Substitutions in a nanobody against a DUF4279 protein

The surface this binder covers is a face of β-strands and adjoining loops, where aromatic side chains mix with charged and polar ones. It belongs to a DUF4279 domain-containing protein from Pseudomonadota, possibly represented here by a single domain.

Target: MITTVNQDDCLDYFVVVHGIDPQTYERMAVHFECRRGGVRPTDQSRFISIPVTVGTLGSTLAWVKTELNGRHYELHLIVSVATNLSWGEVLIPAQIALLAGQAEAAIKIVFQLKRT

Starting nanobody: QVQLQESGGGLVQPGGSLRLSCAASGLTFSLYDMGWFRQAPGKEREFVAMIYVIEGMTDYADSVKGRFTISRDNGKNTVYLQMDSLKPEDTAVYYCAAGDARKTVSYSEESFDSWGQGTQVTVSS

Backbone model:
Amino acid sequence: MITTVNQDDCLDYFVVVHGIDPQTYERMAVHFECRRGGVRPTDQSRFISIPVTVGTLGSTLAWVKTELNGRHYELHLIVSVATNLSWGEVLIPAQIALLAGQAEAAIKIVFQLKRT
Amino acid sequence: QVQLQESGGGLVQPGGSLRLSCAASGLTFSLYDMGWFRQAPGKEREFVAMIYVIEGMTDYADSVKGRFTISRDNGKNTVYLQMDSLKPEDTAVYYCAAGDARKTVSYSEESFDSWGQGTQVTVSS
Repeated sequence: MITTVNQDDCLDYFVVVHGIDPQTYERMAVHFECRRGGVRPTDQSRFISIPVTVGTLGSTLAWVKTELNGRHYELHLIVSVATNLSWGEVLIPAQIALLAGQAEAAIKIVFQLKRT
Repeated sequence: QVQLQESGGGLVQPGGSLRLSCAASGLTFSLYDMGWFRQAPGKEREFVAMIYVIEGMTDYADSVKGRFTISRDNGKNTVYLQMDSLKPEDTAVYYCAAGDARKTVSYSEESFDSWGQGTQVTVSS
């Protein structure tokens, strides 16, 4: 369980797959019903960003590892923390770290300030 | 009340440059994906550029790749569109749009919660 010091903080998780070709992007977009992504200008490779929960993280990572086996790609788990505080702590539970490690996913923590 | 206000449009000769700005208020800017769309006379509004706040990445319509650059300044609650090598085909009203990055699973006009009123860009000799 990832925690913060403010109960009003928003925690969101994304599995981001970079360096995929257009056909792979389409397969993933259909499977996950998600078209959050883009195209790198230099090589026309795509990325896709898949919103996940702690409950769907494992199955999402497993699917990506299986479906993209033998392909070149980069895999990130993004933990997005939206907060109105100037400092805080993020605790990444061992279960989450294990899932990311098994999938060879880098964990990227993104802090966003909730000020209007 | 969410407000998006575009500026920087105008008349420019082919090959010229313009920089559009969109100032946002009434929303927590750092939680929003920002985009630019455009609508030429007699055509449907079309996607131009997008900047994803969480992933820190951008995407562009094929027609503007290499000529347009989207950027954002969270300190000023402002998104920009730098438009270089402008062509007559770029003539349109340009709209700024904002969508809550935590809720977007499909990239379409429906994903954007807020829209500006538009700024006219005219590329003509």

All structures and binding effects here come from computation, not experiment. Residues are numbered sequentially along each chain, without an antibody numbering scheme. Substitutions are always in the binder, and each variant is compared with the parent, the best design so far.

1. Q: Arg102 in CDR3 rests against target Asp12, while Val105 makes a backbone-to-backbone hydrogen bond with target Arg35. Would lysine in place of Arg102, with tryptophan in place of Val105, be a gain or a loss for binding? A: A large predicted loss. No reliable pose emerges. Tryptophan's bulk may disturb the backbone pairing, though neither substitution is tested alone.

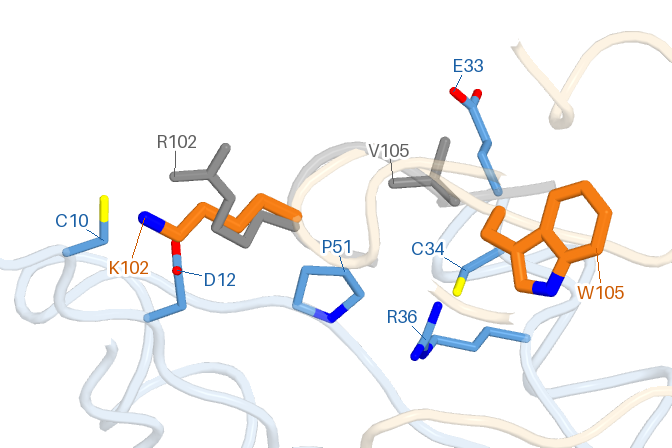
Lys102 and Trp105 laid onto the parent's pose near target Asp12, Cys34 and Arg36, with old side chains gray, new ones orange and target residues blue. In every panel, a dashed line is a polar contact in that particular model; the text counts only contacts that most of the models share.

2. Q: Tyr52 in CDR2 lies against target Arg36, Gly37 and Phe47 and hydrogen-bonds to the Gly37 backbone; Ala101 in CDR3 grazes target Phe14 and Arg36. Do glycine in place of Tyr52 and tyrosine in place of Ala101 make the binder stickier? A: No, far less sticky in the prediction. Its placement becomes uncertain. Removing a well-connected ring probably hurts, and Tyr101 may add crowding.

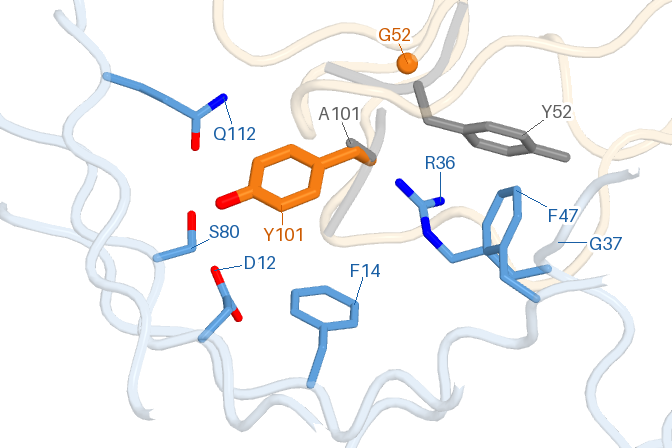
Gly52 and Tyr101 laid onto the parent's pose near target Phe14, Arg36, Gly37 and Phe47.

3. Q: In CDR2, Glu55 forms a salt bridge with target Arg36 and a hydrogen bond with target Ser49; Thr58 brushes target Val39 and Phe47. Is glutamine in place of Glu55, with leucine in place of Thr58, bad news for binding? A: Yes, very bad news as modelled, with no dependable pose. Neutral glutamine cannot form a salt bridge, which may matter, but leucine could share the blame.

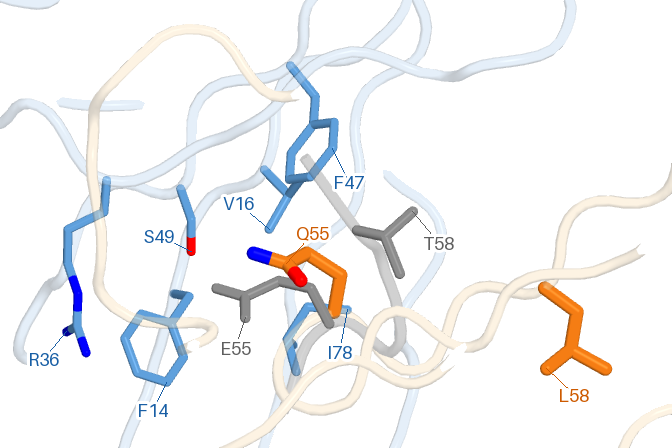
Gln55 and Leu58 with target Arg36, Phe47 and Ser49.

4. Q: Leu27 in CDR1 has no lasting contact with the target. Would phenylalanine in place of Leu27 leave the binder binding any differently? A: Yes, more weakly, the prediction says. The pose is unresolved, and the contacts do not explain the decline.

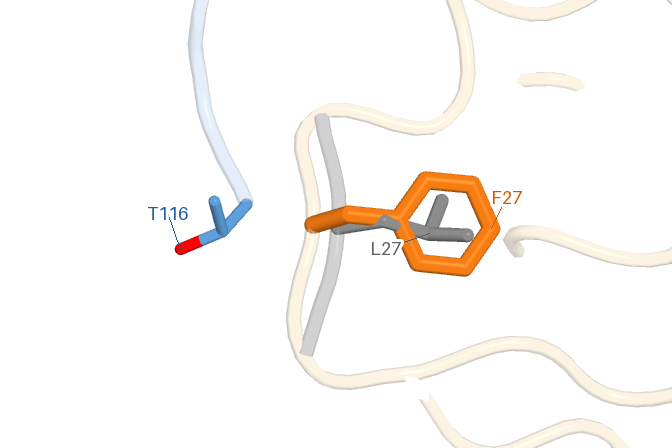
Phe27 laid onto the parent's pose near target Thr116.

5. Q: Thr28 in CDR1 leans on target Lys114, and Met57 in CDR2 on target His18 and Phe47. With glycine in place of Thr28 and phenylalanine in place of Met57, how would the binder fare? A: Likely worse than the parent. No clear arrangement is found. Glycine offers no side chain for packing, and a rigid ring may fit less readily than flexible methionine.

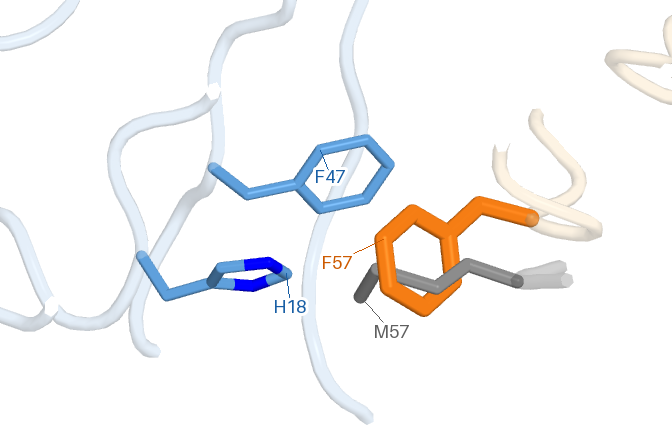
Phe57 with target His18 and Phe47.

6. Q: Met57 meets target His18 and Phe47, while Ala101 just reaches target Phe14 and Arg36. Would threonine in place of Met57 and tryptophan in place of Ala101 give a stronger or weaker binder? A: Weaker, by computation, and without a trustworthy pose. Threonine may be too short, or tryptophan too broad.

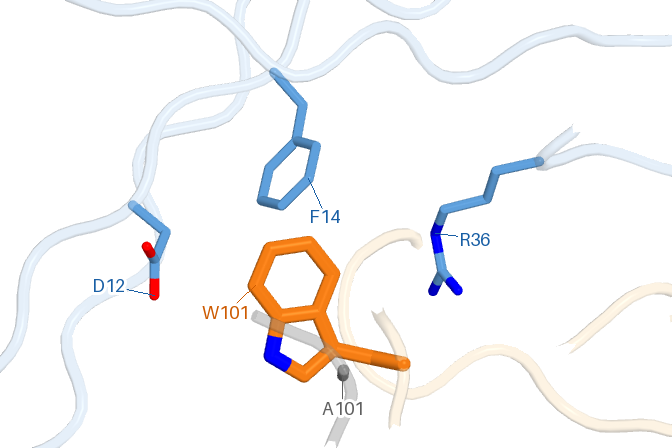
Trp101 with target Asp12, Phe14 and Arg36.

7. Q: Arg102 sits against target Asp12, and Ser106 in CDR3 skims target Arg35. Would lysine in place of Arg102, with tyrosine in place of Ser106, be a gain or a loss? A: Neither, as predicted, so the parent stays. The binder shifts: Lys102 holds no steady contact, and Tyr106 lightly meets target Val39, Gln44 and Arg46. Lysine's tolerance here casts suspicion on tryptophan in variant 1, although the changed pose clouds the comparison.

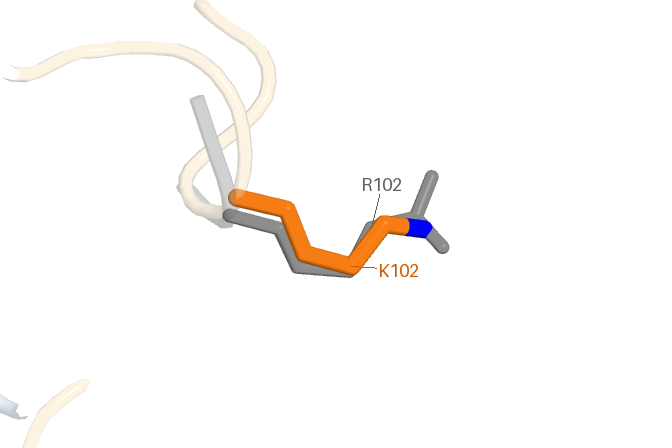
Lysine in place of Arg102, with the parent laid onto the new pose and no target residue close enough to draw.

8. Q: Asp33 in CDR1 forms a salt bridge with target Arg36. Does glycine in place of Asp33 make the binder stickier? A: No, it is predicted to be less sticky. No firm pose is found. The lost charge pair is the likely cause, though glycine may also loosen the loop.

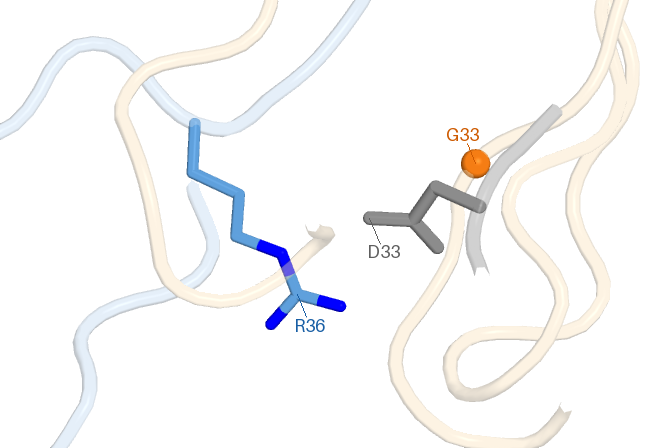
Glycine in place of Asp33, beside target Arg36.

9. Q: Ala101 makes only glancing contact with target Phe14 and Arg36. Is arginine in place of Ala101 bad news for binding? A: No, it is good news in the prediction, and this becomes the parent. Arg101 lies against target Asp12 and Phe14, forms a salt bridge with Asp12, and hydrogen-bonds to target Ser80 and Gln112, with a backbone hydrogen bond to target Arg36. A long, positively tipped side chain seems to suit this partly aromatic, partly acidic spot. Elsewhere, binder Glu55 leaves target Arg36 and Ser49 to pair with target Lys108, binder Leu31 meets target Cys10, and binder Thr58 bonds backbone to backbone with target Val39.

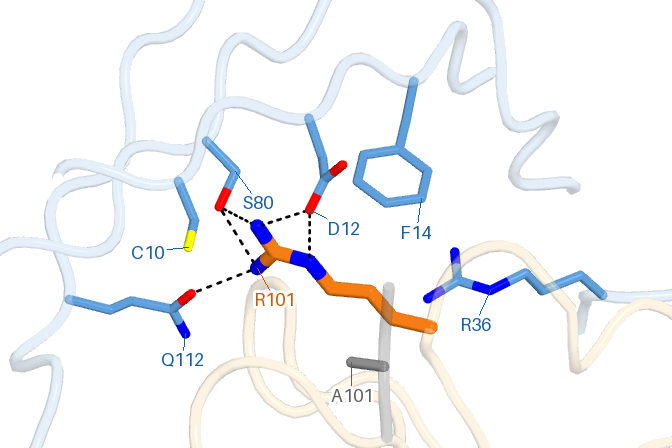
Arg101 with target Asp12, Phe14, Arg36, Ser80 and Gln112.

10. Q: Lys103 in CDR3 has no persistent target contact, and Ser106 grazes target Arg35. Would glycine in place of Lys103 and valine in place of Ser106 change binding? A: Yes, it is expected to be much weaker. The pose becomes unreliable. Such sparse contacts explain little; the loop's shape may be disturbed.

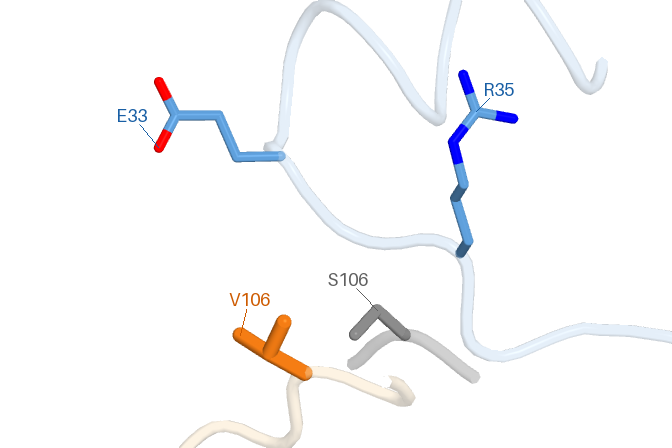
Val106 laid onto the parent's pose near target Glu33 and Arg35.

11. Q: Val53 in CDR2 hydrogen-bonds through its backbone to target Gln112, and Met57 rests on target Phe47. With serine in place of Val53 and leucine in place of Met57, how would the binder fare? A: Likely better than the parent, and both substitutions carry forward. Both contacts persist, while binder Thr58 loses its backbone bond to target Val39. The contacts leave the gain unexplained.

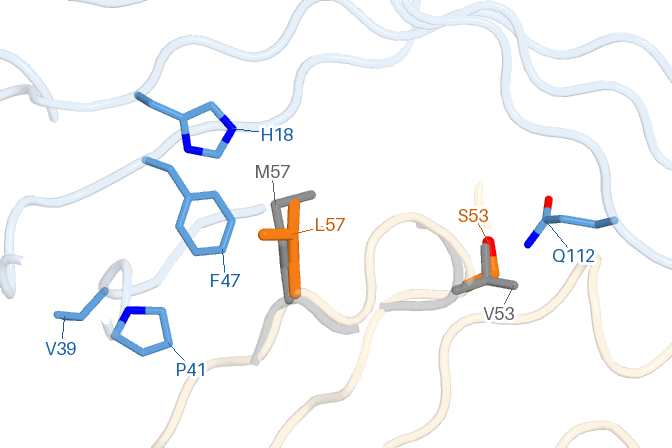
Ser53 and Leu57 with target His18, Phe47 and Gln112.

12. Q: Thr28 touches target Lys114; Arg101 engages target Asp12, Phe14, Ser80 and Gln112. Would glutamate in place of Thr28 and leucine in place of Arg101 give a stronger or weaker binder? A: Much weaker, as computed. Glu28 keeps its contact and adds hydrogen bonds to target Thr116 and the target's Arg115 backbone. Leu101 still meets Asp12 and Phe14 but loses the salt bridge and hydrogen bonds, which probably outweighs those additions.

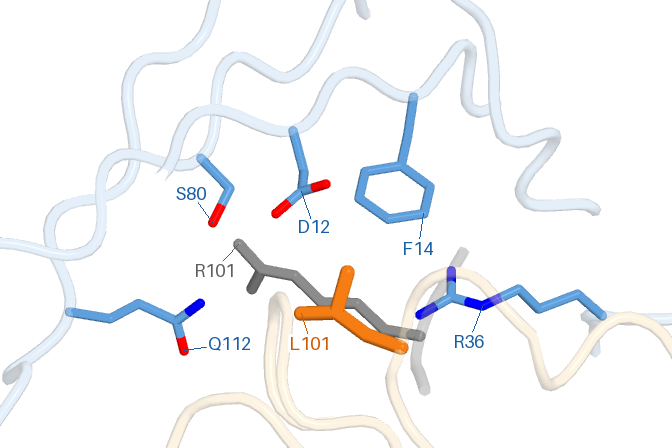
Leu101 with target Asp12, Phe14, Ser80 and Gln112.

13. Q: Thr58 brushes target Gly37, Gly38, Val39 and Phe47, while Arg101 pairs with target Asp12 amid its other contacts. Would phenylalanine in place of Thr58 and glutamine in place of Arg101 be a gain or a loss? A: A large predicted loss. Phe58 reaches target Pro41. Gln101 lies on target Phe14 and hydrogen-bonds to target Asp12 and Ser80, but lacks the salt bridge and the bond to target Gln112. Charge again appears important, though Phe58 may contribute.

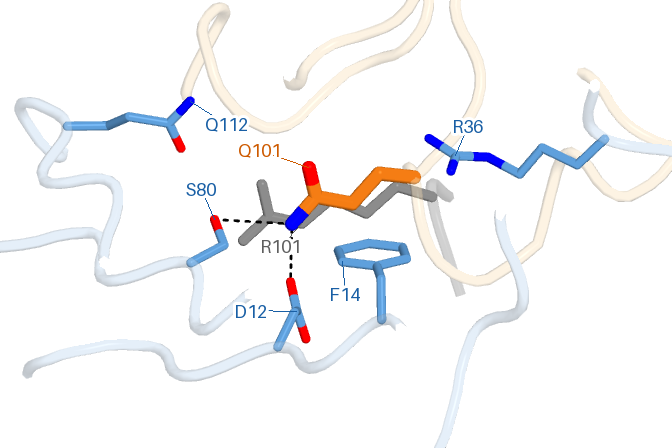
Gln101 with target Asp12, Phe14, Ser80 and Gln112.

14. Q: Thr28 leans on target Lys114, and Leu57 on target Phe47. Do isoleucine in place of Thr28 and methionine in place of Leu57 make the binder stickier? A: Yes, stickier in the prediction, making this the parent. Both positions keep their partners. Isoleucine may better suit the hydrocarbon stem of Lys114, though its effect cannot be separated from methionine's return.

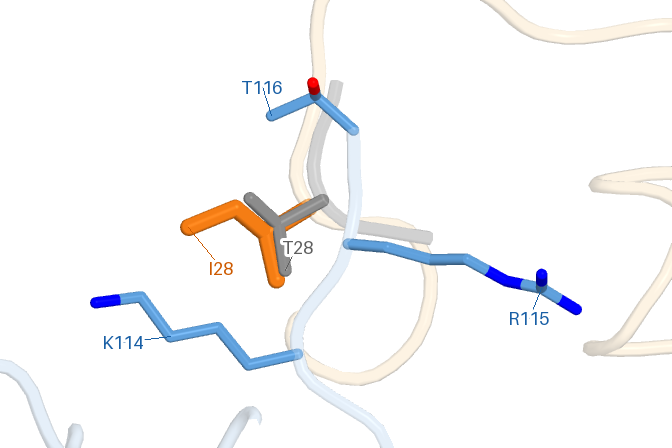
Ile28 with target Lys114, Arg115 and Thr116.

15. Q: Ile28 contacts target Lys114, and Ile54 in CDR2 nestles against target Phe14 and Ile78. Is phenylalanine in place of Ile28, with leucine in place of Ile54, bad news for binding? A: Yes, bad news as modelled. Yet both keep their partners and add more: target Arg115 and Thr116 for Phe28, target Ser80 and Val110 for Leu54. Wider contact need not mean a better fit, and the cause remains unclear.

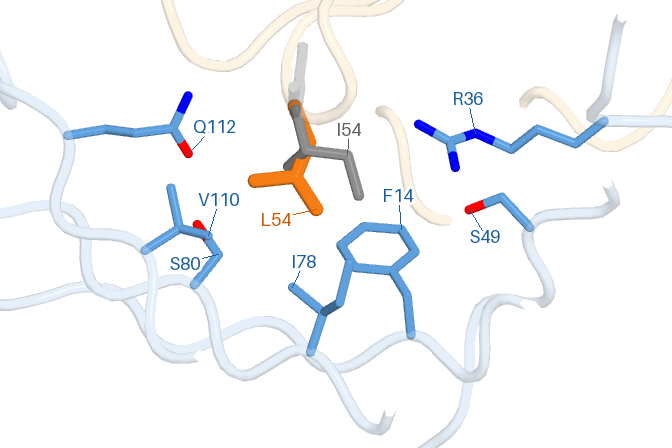
Leu54 with target Phe14, Ile78, Ser80 and Val110.

16. Q: Lys103 makes no steady contact with the target. Would glycine in place of Lys103 alone change binding? A: Yes, predicted binding is much weaker. Gly103 also stays clear of the target, but binder Val105 loses target Pro51, while binder Thr104 gains a backbone hydrogen bond to target Arg36. Glycine may let CDR3 rearrange, which could also account for variant 10.

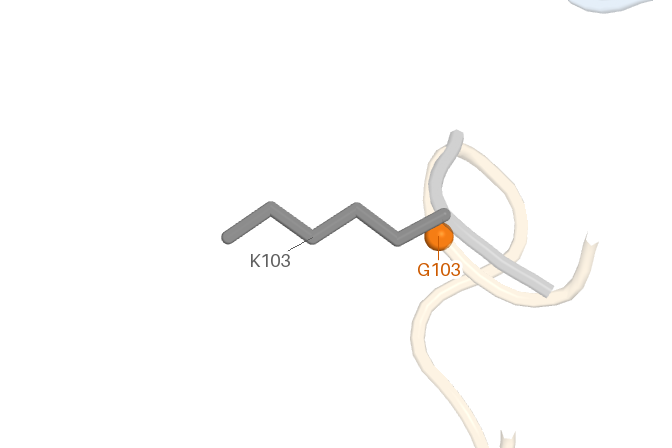
Glycine in place of Lys103, with no target residue close enough to draw.

17. Q: Leu27 skims target Arg115 and Thr116; Glu55 lies against target Ile78 and forms a salt bridge with target Lys108. With glutamate in place of Leu27 and tyrosine in place of Glu55, how would the binder fare? A: Likely far worse than the parent. No convincing pose results. As in variant 3, losing the acid at 55 is a plausible cause, but replacing Leu27 may also hurt.

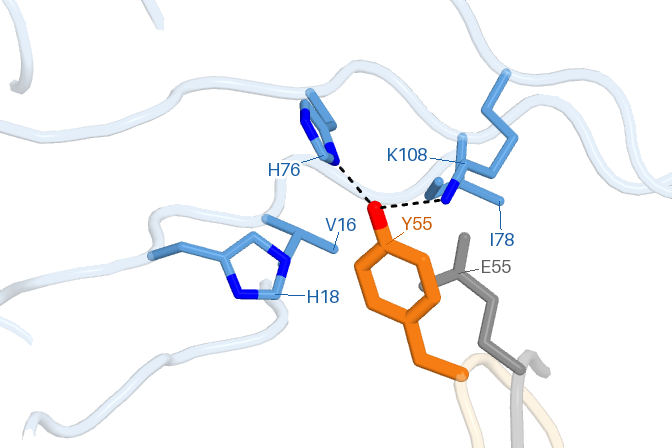
Tyr55 with target His18, Ile78 and Lys108.

The best design is variant 14, which differs from the start by Ile28, Ser53 and Arg101. It is predicted to bind far better than the start, with moderate confidence in the modelled interface.

Final nanobody: QVQLQESGGGLVQPGGSLRLSCAASGLIFSLYDMGWFRQAPGKEREFVAMIYSIEGMTDYADSVKGRFTISRDNGKNTVYLQMDSLKPEDTAVYYCAAGDRRKTVSYSEESFDSWGQGTQVTVSS

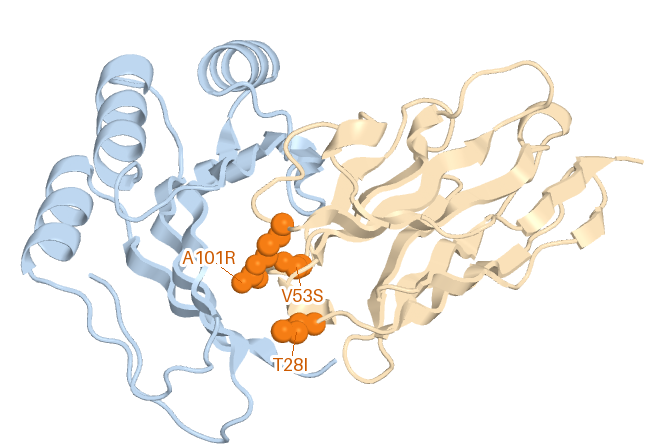
The final complex, with the target pale blue, the binder pale orange and side chains that differ from the start as orange spheres.

The predictions favor complementary charges on this target. The clearest case is arginine at binder position 101, reaching target Asp12, Phe14, Ser80 and Gln112, with binder Arg102 also pairing with Asp12. Aspartate at 33 suits target Arg36 and, less certainly, glutamate at 55 suits target Lys108.

Around these, the favored design uses tyrosine at 52 and methionine at 57 against target Phe47, isoleucine at 54 against target Phe14 and Ile78, and isoleucine at 28 against target Lys114. Serine at 53 and valine at 105 make backbone bonds to target Gln112 and Arg35, respectively. These preferences rest on paired substitutions and are more tentative.

The predictions argue against glycine at 33 or 103, phenylalanine at 27 and, from paired substitutions, uncharged replacements for Arg101 or Glu55. Added aromatic bulk never accompanies a predicted gain, and even residues that hardly meet the target deserve care, since they may hold the loops in shape.